The target is a bacterial carboxymuconolactone decarboxylase-like domain-containing protein.

Target sequence: MAEVEETILQSIPYSGFPAAVEALGWLREQHPDGASRLAAQEHEDSFFAQVYGEGEAKVRASLQDRHPDLERWIIDFAYGTVMESSWFSSATIEALAVASLIGQGRLRPLHSHLRGALRTGHTQATLSSLLEALQDVADAEVLRAATKMLEREGGGD

Starting binder sequence: MSKEKEKEEFIEFLKEKVEKYKDKLSKDLLVIVLFLFAYEVASKFGDAKEYFDYLVEFVKEYL

The predicted pose of the binder on its target:
Amino acid sequence: MAEVEETILQSIPYSGFPAAVEALGWLREQHPDGASRLAAQEHEDSFFAQVYGEGEAKVRASLQDRHPDLERWIIDFAYGTVMESSWFSSATIEALAVASLIGQGRLRPLHSHLRGALRTGHTQATLSSLLEALQDVADAEVLRAATKMLEREGGGD
Amino acid sequence: MSKEKEKEEFIEFLKEKVEKYKDKLSKDLLVIVLFLFAYEVASKFGDAKEYFDYLVEFVKEYL
């Protein structure tokens, strides 16, 4: 149950509050025992730093160039509140990002988060299995693109 | 197709996904995959709550 609750909460940056309000309402109706209360784990680096590594400053500058509120809200809300409150690891949160962006067909953000998923500790084999598991629900063209992206990133011979 | 038949087919598909990937994906990743699958099925049939309820019940019983 805790995994389902957290998946819904961590989907908010990709799918928005209305979907989360509905899904958590349905969850509570089916399981009225109340919210899971698992604590976030302490970690050495922020989730944003774990995801982007040496690219952190460039990503922040790029977001701010688009709009300073966008940069502030992604850093403070999406990462600093939603993700930092999570009992999921940064690796699990990045896998959720990859799956969500595949479902949305957003290829450019998908490429960034595939790199983040590798940086946070997923192997090529795990991510290939994740993509394969999604083949029945995602557009085939999106999955082919994601597979090629993964091959390029993991093929750093 | 009857409602009970639709549920049975959905649950069977979820079981097949779990059996195929349980040794390749963590429980958290399996939940993420199944959640996305339930969303896709629900959008096609227009009854998101029922498929969400089936998924939650499945996760509780099988994961």

Every structure and binding outcome described here came from computation, not from experiment.

The first mutant, p.Lys24Ala/p.Glu40Leu, likely disfavored complex formation, and by a wide margin. Lys24, in the loop after the binder's first helix, had rested against the target's Ser129, whereas alanine only grazed that residue and Thr126. In the second helix, Leu40 met the target's Val137 just as glutamate had. Farther away, the binder's Phe35 lost its hold on the target's Thr7 and Ile8. Either mutation could have been responsible, and the starting design remained the reference.

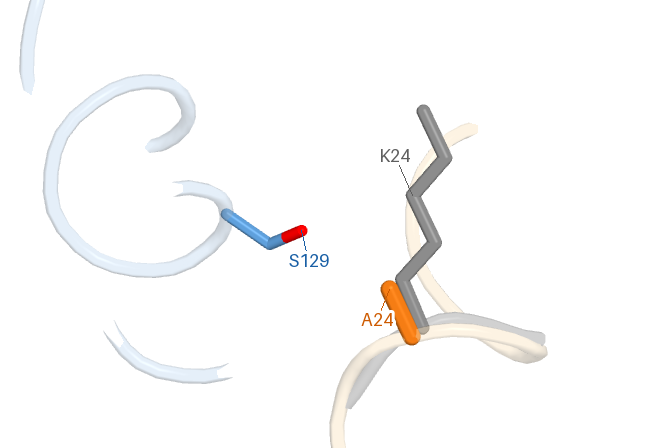
The p.Lys24Ala site near Ser129, with the old side chain in gray, the new one in orange and the target in blue. Throughout, dashed lines are the polar contacts of just the one model drawn; the text follows the consensus of the predictions, so the two can differ.

After p.Phe37Leu, the predicted affinity for the target was higher. Both the old ring and the new branched side chain packed against the target's Val137, so the contacts did not explain the gain. Leucine may simply have fitted this nonpolar spot more comfortably. This mutant became the reference.

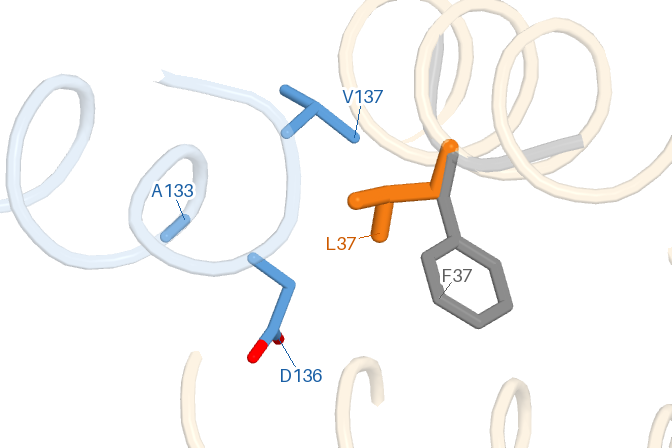
The p.Phe37Leu site with the target's Ala133, Asp136 and Val137.

In simulations of the complex, p.Leu29Glu/p.Leu36Glu was predicted to bind about as favorably as the reference. Both positions lay in the binder's second helix. Glu29 only brushed the target's Ala95 and His122, where leucine had packed, but Glu36 kept the target's Ala99 and also reached Leu134. The binder's Tyr21 gained a hydrogen bond to the target's Glu132 and contact with Ser129, while its Leu37 picked up Leu134. Gains and losses may have canceled, and the pair was not kept.

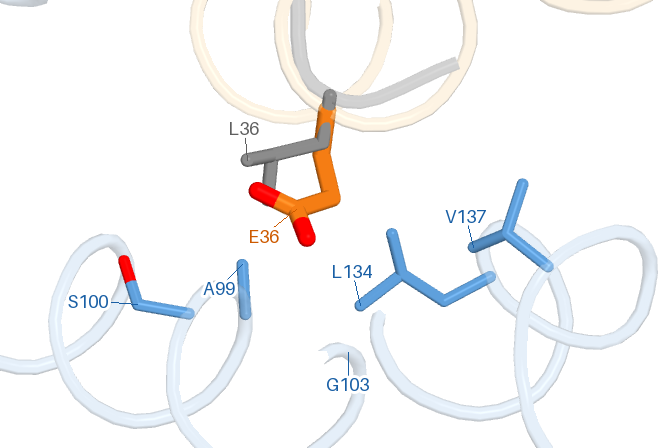
The p.Leu36Glu site with the target's Ala99, Ser100, Gly103, Leu134 and Val137.

The combination p.Phe13Arg/p.Tyr21Ser/p.Leu37Tyr likely left complex formation largely unaffected. In the binder's first helix, Arg13 gave up phenylalanine's contact with the target's Asp136, and Ser21 retained just a trace of tyrosine's packing on Glu132 and Ala133. Tyr37 stayed on the target's Val137 and hydrogen-bonded to the backbone of Ala133. The binder's lysines also traded partners: Lys17 and Lys20 lost their salt bridges, while Lys24 formed one with the target's Glu132. This region seemed able to rearrange at little cost, and the reference stood.

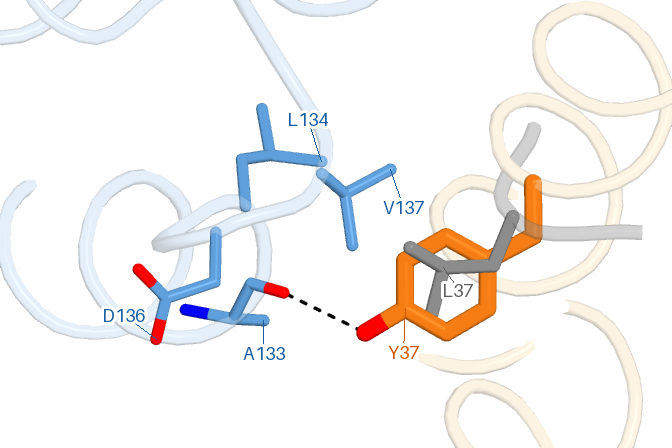
The p.Leu37Tyr site with the target's Ala133, Leu134, Asp136 and Val137.

With p.Tyr21Arg/p.Phe35Ser, the predicted affinity was far lower. The binder's Tyr21 had covered the target's Glu132 and Ala133, and its Phe35 had covered Thr7 and Ile8. With both rings gone, the binder could not be placed reliably, so no new contacts could be read. Removing aromatic packing from separate patches was a plausible cause, and the mutant was dropped.

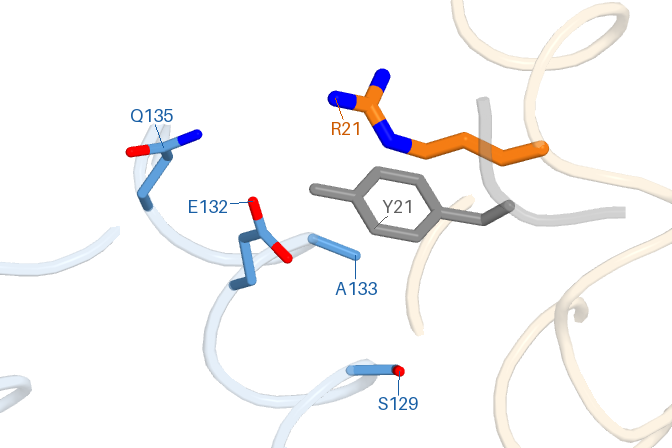
The p.Tyr21Arg site, with the mutant laid onto the reference's pose, near the target's Ser129, Glu132, Ala133 and Gln135.

The modelled p.Val31Ser/p.Leu37Tyr variant bound much less favorably than the reference. Val31, in the binder's second helix, had packed against the target's Glu3 and Val4, but the smaller, polar serine scarcely reached Glu3. Tyr37 lay against the target's Asp136 and Val137, without the backbone hydrogen bond seen earlier. Its previous appearance in a neutral mutant cast suspicion on Ser31, though different accompanying mutations left the question open. Neither was retained.

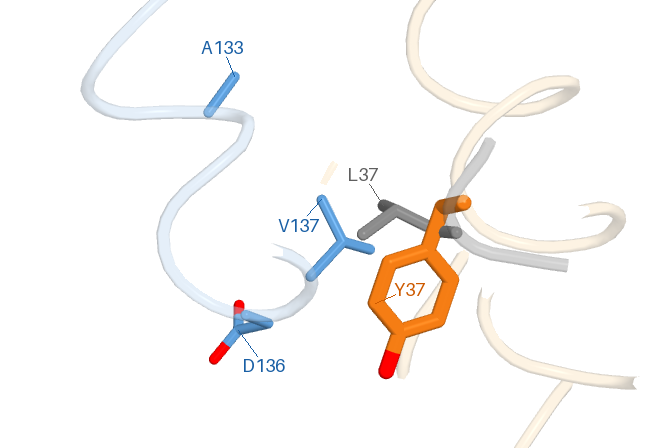
The p.Leu37Tyr site with the target's Ala133, Asp136 and Val137.

The pair p.Leu29Glu/p.Phe35Tyr likely favored complex formation. Glu29 kept leucine's contact with the target's Ala95 but let go of His122. Tyr35 preserved the ring's packing on the target's Thr7 and Ile8, and its added hydroxyl showed no hydrogen bond to the target. The binder's Ile32 and Val59 newly reached the target's Thr7 and Met1, respectively, suggesting a snugger fit around that end of the chain. The credit could not be divided, and both mutations entered the reference.

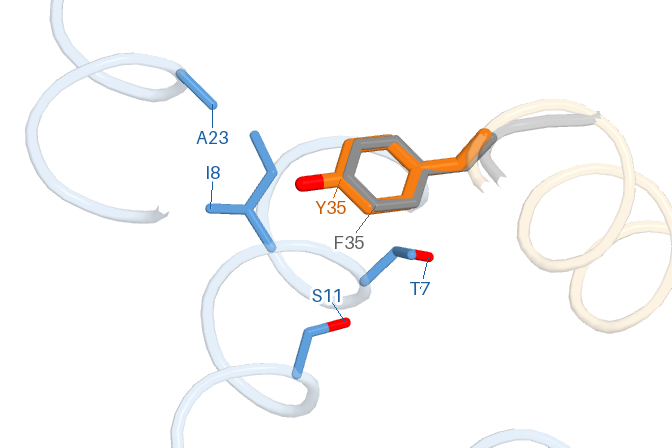
The p.Phe35Tyr site with the target's Thr7, Ile8, Ser11 and Ala23.

Following p.Ile32Lys/p.Leu37Val, the computed affinity fell sharply. Ile32, in the binder's second helix, had packed on the target's Thr7 and Leu96. Lysine kept these, reached Ala99 and hydrogen-bonded to Ser11 and Ser100. The shorter Val37 held the target's Val137 but lost Asp136. Burying a charge can cost more than hydrogen bonds repay, which may have happened here, although valine could also have contributed. The reference was unchanged.

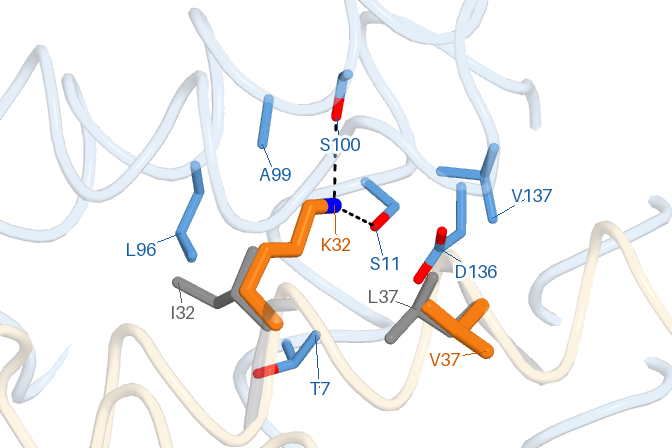
The p.Ile32Lys/p.Leu37Val sites with the target's Thr7, Ser11, Leu96, Ala99, Ser100, Asp136 and Val137.

In the computed complex, p.Asp28Pro/p.Phe45Met/p.Asp53Asn bound about as well as the reference. Proline, early in the binder's second helix, removed a negative charge close to the target's Glu3 and packed against that residue, keeping Phe88 but losing Trp87. Neither side chain at position 45 made lasting target contact. In the third helix, Asn53 kept a backbone hydrogen bond with the target's Gln30 and added packing there. Relieving the apparent repulsion brought no net gain in this combination, which was set aside.

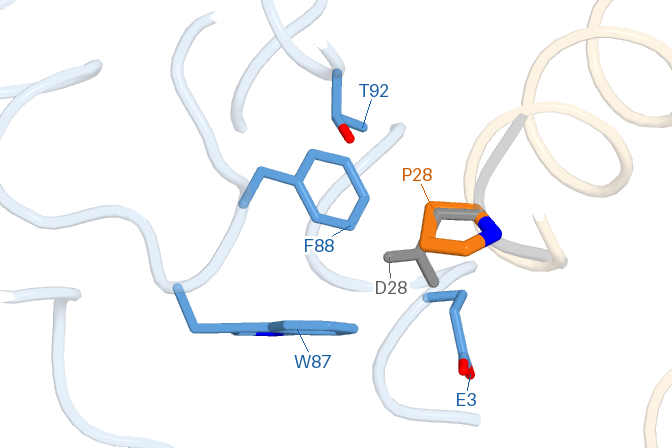
The p.Asp28Pro site with the target's Glu3, Trp87, Phe88 and Thr92.

On its own, p.Phe13Leu likely made little difference to complex formation. The ring in the binder's first helix had leaned on the target's Asp136, while leucine found no stable partner. As the earlier arginine had hinted, this contact seemed dispensable. The reference kept phenylalanine.

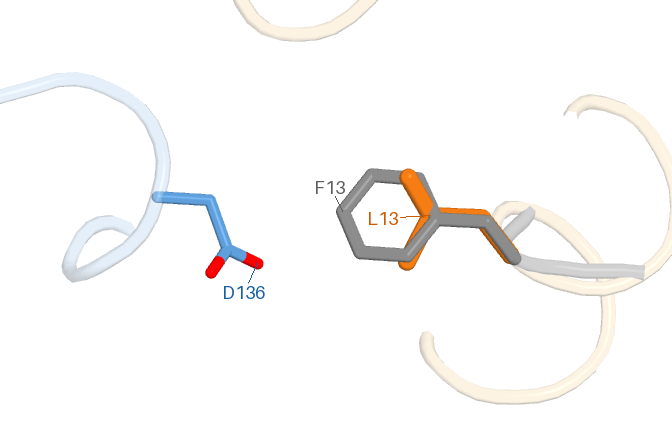
The p.Phe13Leu site with the target's Asp136.

After p.Lys49Asn, the expected affinity was lower. Lys49, in the binder's third helix, had packed on the target's Trp26 and formed a salt bridge with the target's Glu29. Asparagine still touched Trp26 and added Gln30, but offered that glutamate only a neutral hydrogen bond. Despite some new contacts elsewhere, the binder's Phe52 lost the target's Val4 and Ile8, and its Ile32 lost Thr7. Lysine's length and charge probably both mattered, and it stayed.

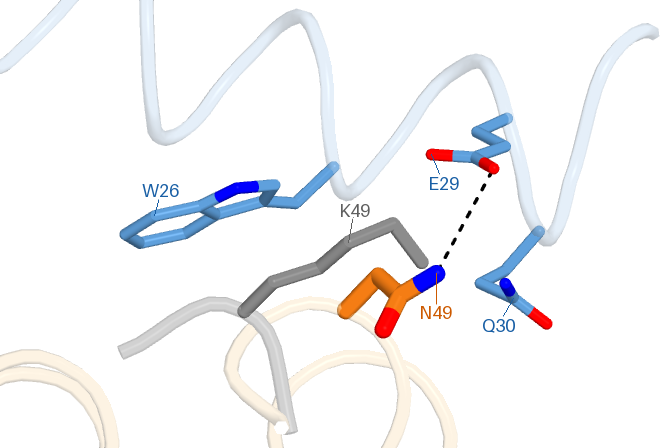
The p.Lys49Asn site with the target's Trp26, Glu29 and Gln30.

The p.Tyr35Thr variant was predicted to bind less favorably than the reference. Threonine reached the target's Thr7 but no longer Ile8, and the binder's Val56 and Val59 slipped off the target's Met1. Together with the earlier serine mutant, this suggested that a small polar side chain could not fill the ring's place. Tyrosine was retained.

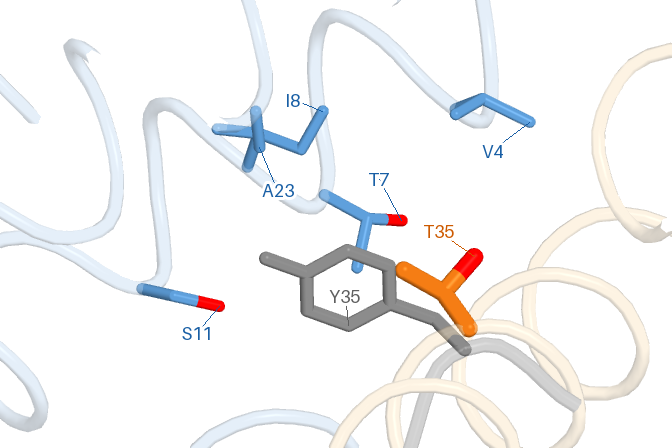
The p.Tyr35Thr site with the target's Val4, Thr7, Ile8, Ser11 and Ala23.

The mutation p.Asp53Ser likely left complex formation about where it was. Serine preserved the backbone hydrogen bond with the target's Gln30 and added further hydrogen bonding to it. With aspartate, asparagine and serine all apparently tolerated, this side chain seemed to matter little. The reference did not change.

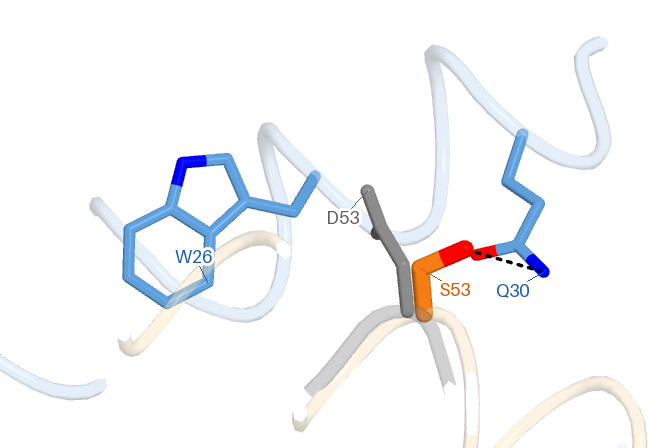
The p.Asp53Ser site with the target's Trp26 and Gln30.

With p.Tyr21Phe/p.Ile32Phe, the modelled affinity dropped. Phe21 packed on the target's Glu132 and Ala133 as tyrosine had, while Phe32 added the target's Ala99 to Thr7 and Leu96. The contacts offered no clear explanation. A rigid ring may have crowded position 32, or the hydroxyl at 21 may have been missed. Neither mutation was carried forward.

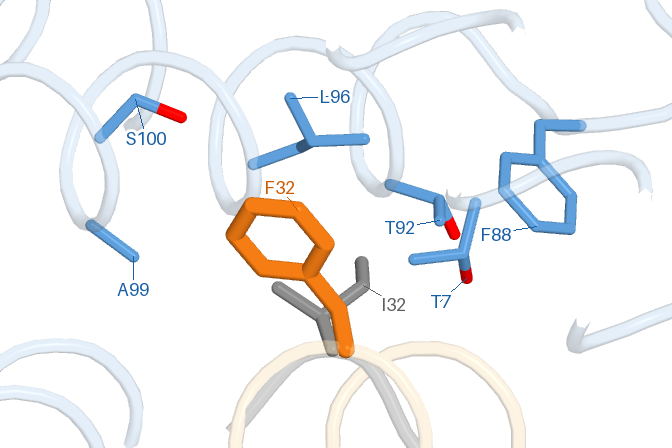
The p.Ile32Phe site with the target's Thr7, Phe88, Thr92, Leu96, Ala99 and Ser100.

In the modelled complex, p.Leu36Glu/p.Ala42Gly/p.Leu55Tyr bound more favorably than the reference. Glu36 again extended from the target's Ala99 to Leu134, presumably using the nonpolar part of its side chain, and the neighboring Leu37 joined it on Leu134. Position 42 had no persistent target contact before or after. In the binder's third helix, Tyr55 reached the target's Val4, which leucine had not, although the binder's Phe52 lost that contact. The new packing may have helped, but no mutation was tested alone. All three entered the reference.

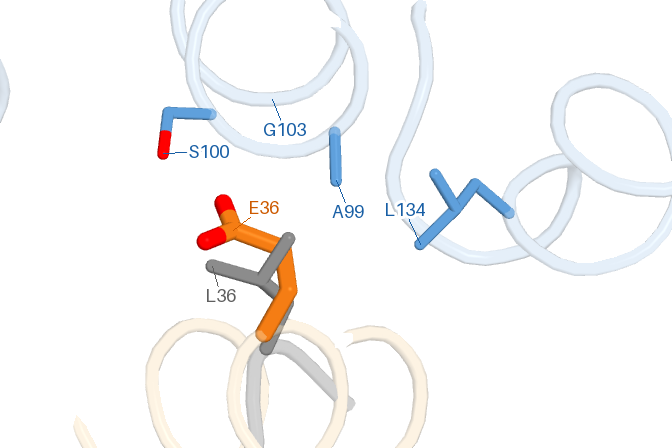
The p.Leu36Glu site with the target's Ala99, Ser100, Gly103 and Leu134.

On this background, p.Tyr35Thr likely disfavored complex formation. Threonine once more kept the target's Thr7 and lost Ile8, while the binder's Val33 shifted from the target's Leu134 to Ala133. The repeated result strengthened the case for a ring at position 35, and the reference stood.

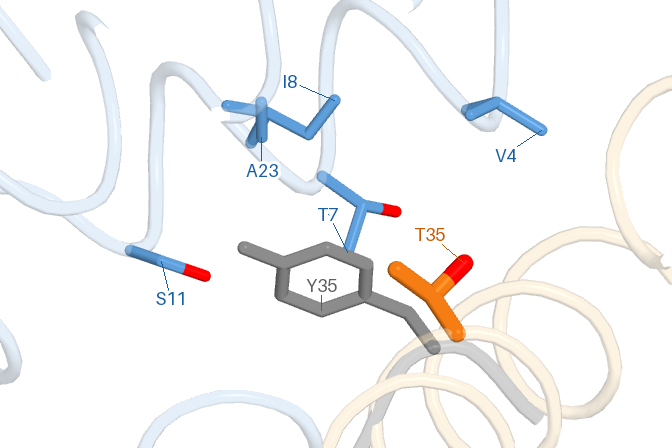
The p.Tyr35Thr site with the target's Val4, Thr7, Ile8, Ser11 and Ala23.

The best design overall carried p.Leu29Glu/p.Phe35Tyr/p.Leu36Glu/p.Phe37Leu/p.Ala42Gly/p.Leu55Tyr. It was predicted to bind far better than the starting design, with a confidently modelled interface.

Final binder sequence: MSKEKEKEEFIEFLKEKVEKYKDKLSKDELVIVLYELAYEVGSKFGDAKEYFDYYVEFVKEYL

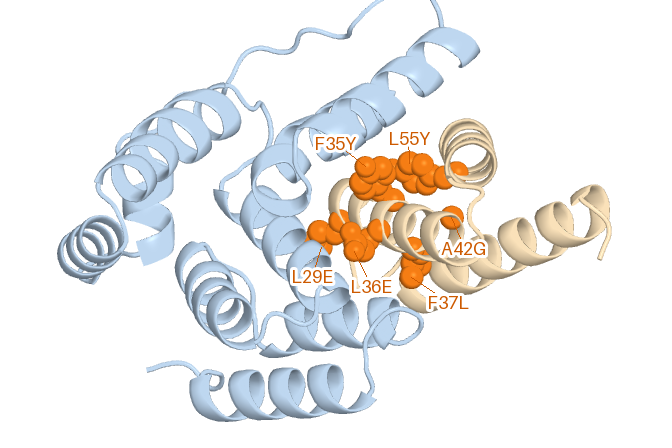
The final complex, with the target in pale blue, the binder in pale orange and the side chains that differ from the start as orange spheres.

The predictions favored a binder that packed closely against the target's helices. The clearest preferences were an aromatic ring at binder position 35 over the target's Thr7 and Ile8, leucine rather than phenylalanine at 37 against Val137, and lysine at 49 beside the target's Trp26 and Glu29. Combined mutants gave weaker support for valine at 31 against the target's Val4, isoleucine at 32 against Leu96, and tyrosine at 55, also against Val4. The binder's Phe52, never mutated, covered the target's Ile8, Ala23, Trp26 and Leu27, while positions 13 and 53 tolerated change and glutamate was acceptable at 29 and 36.

The predictions argued against small polar side chains at 35 and probably 31, against a short neutral one at 49 and, more tentatively, against charge or extra bulk at 32. Additional hydrogen bonds alone did not reliably improve predicted binding.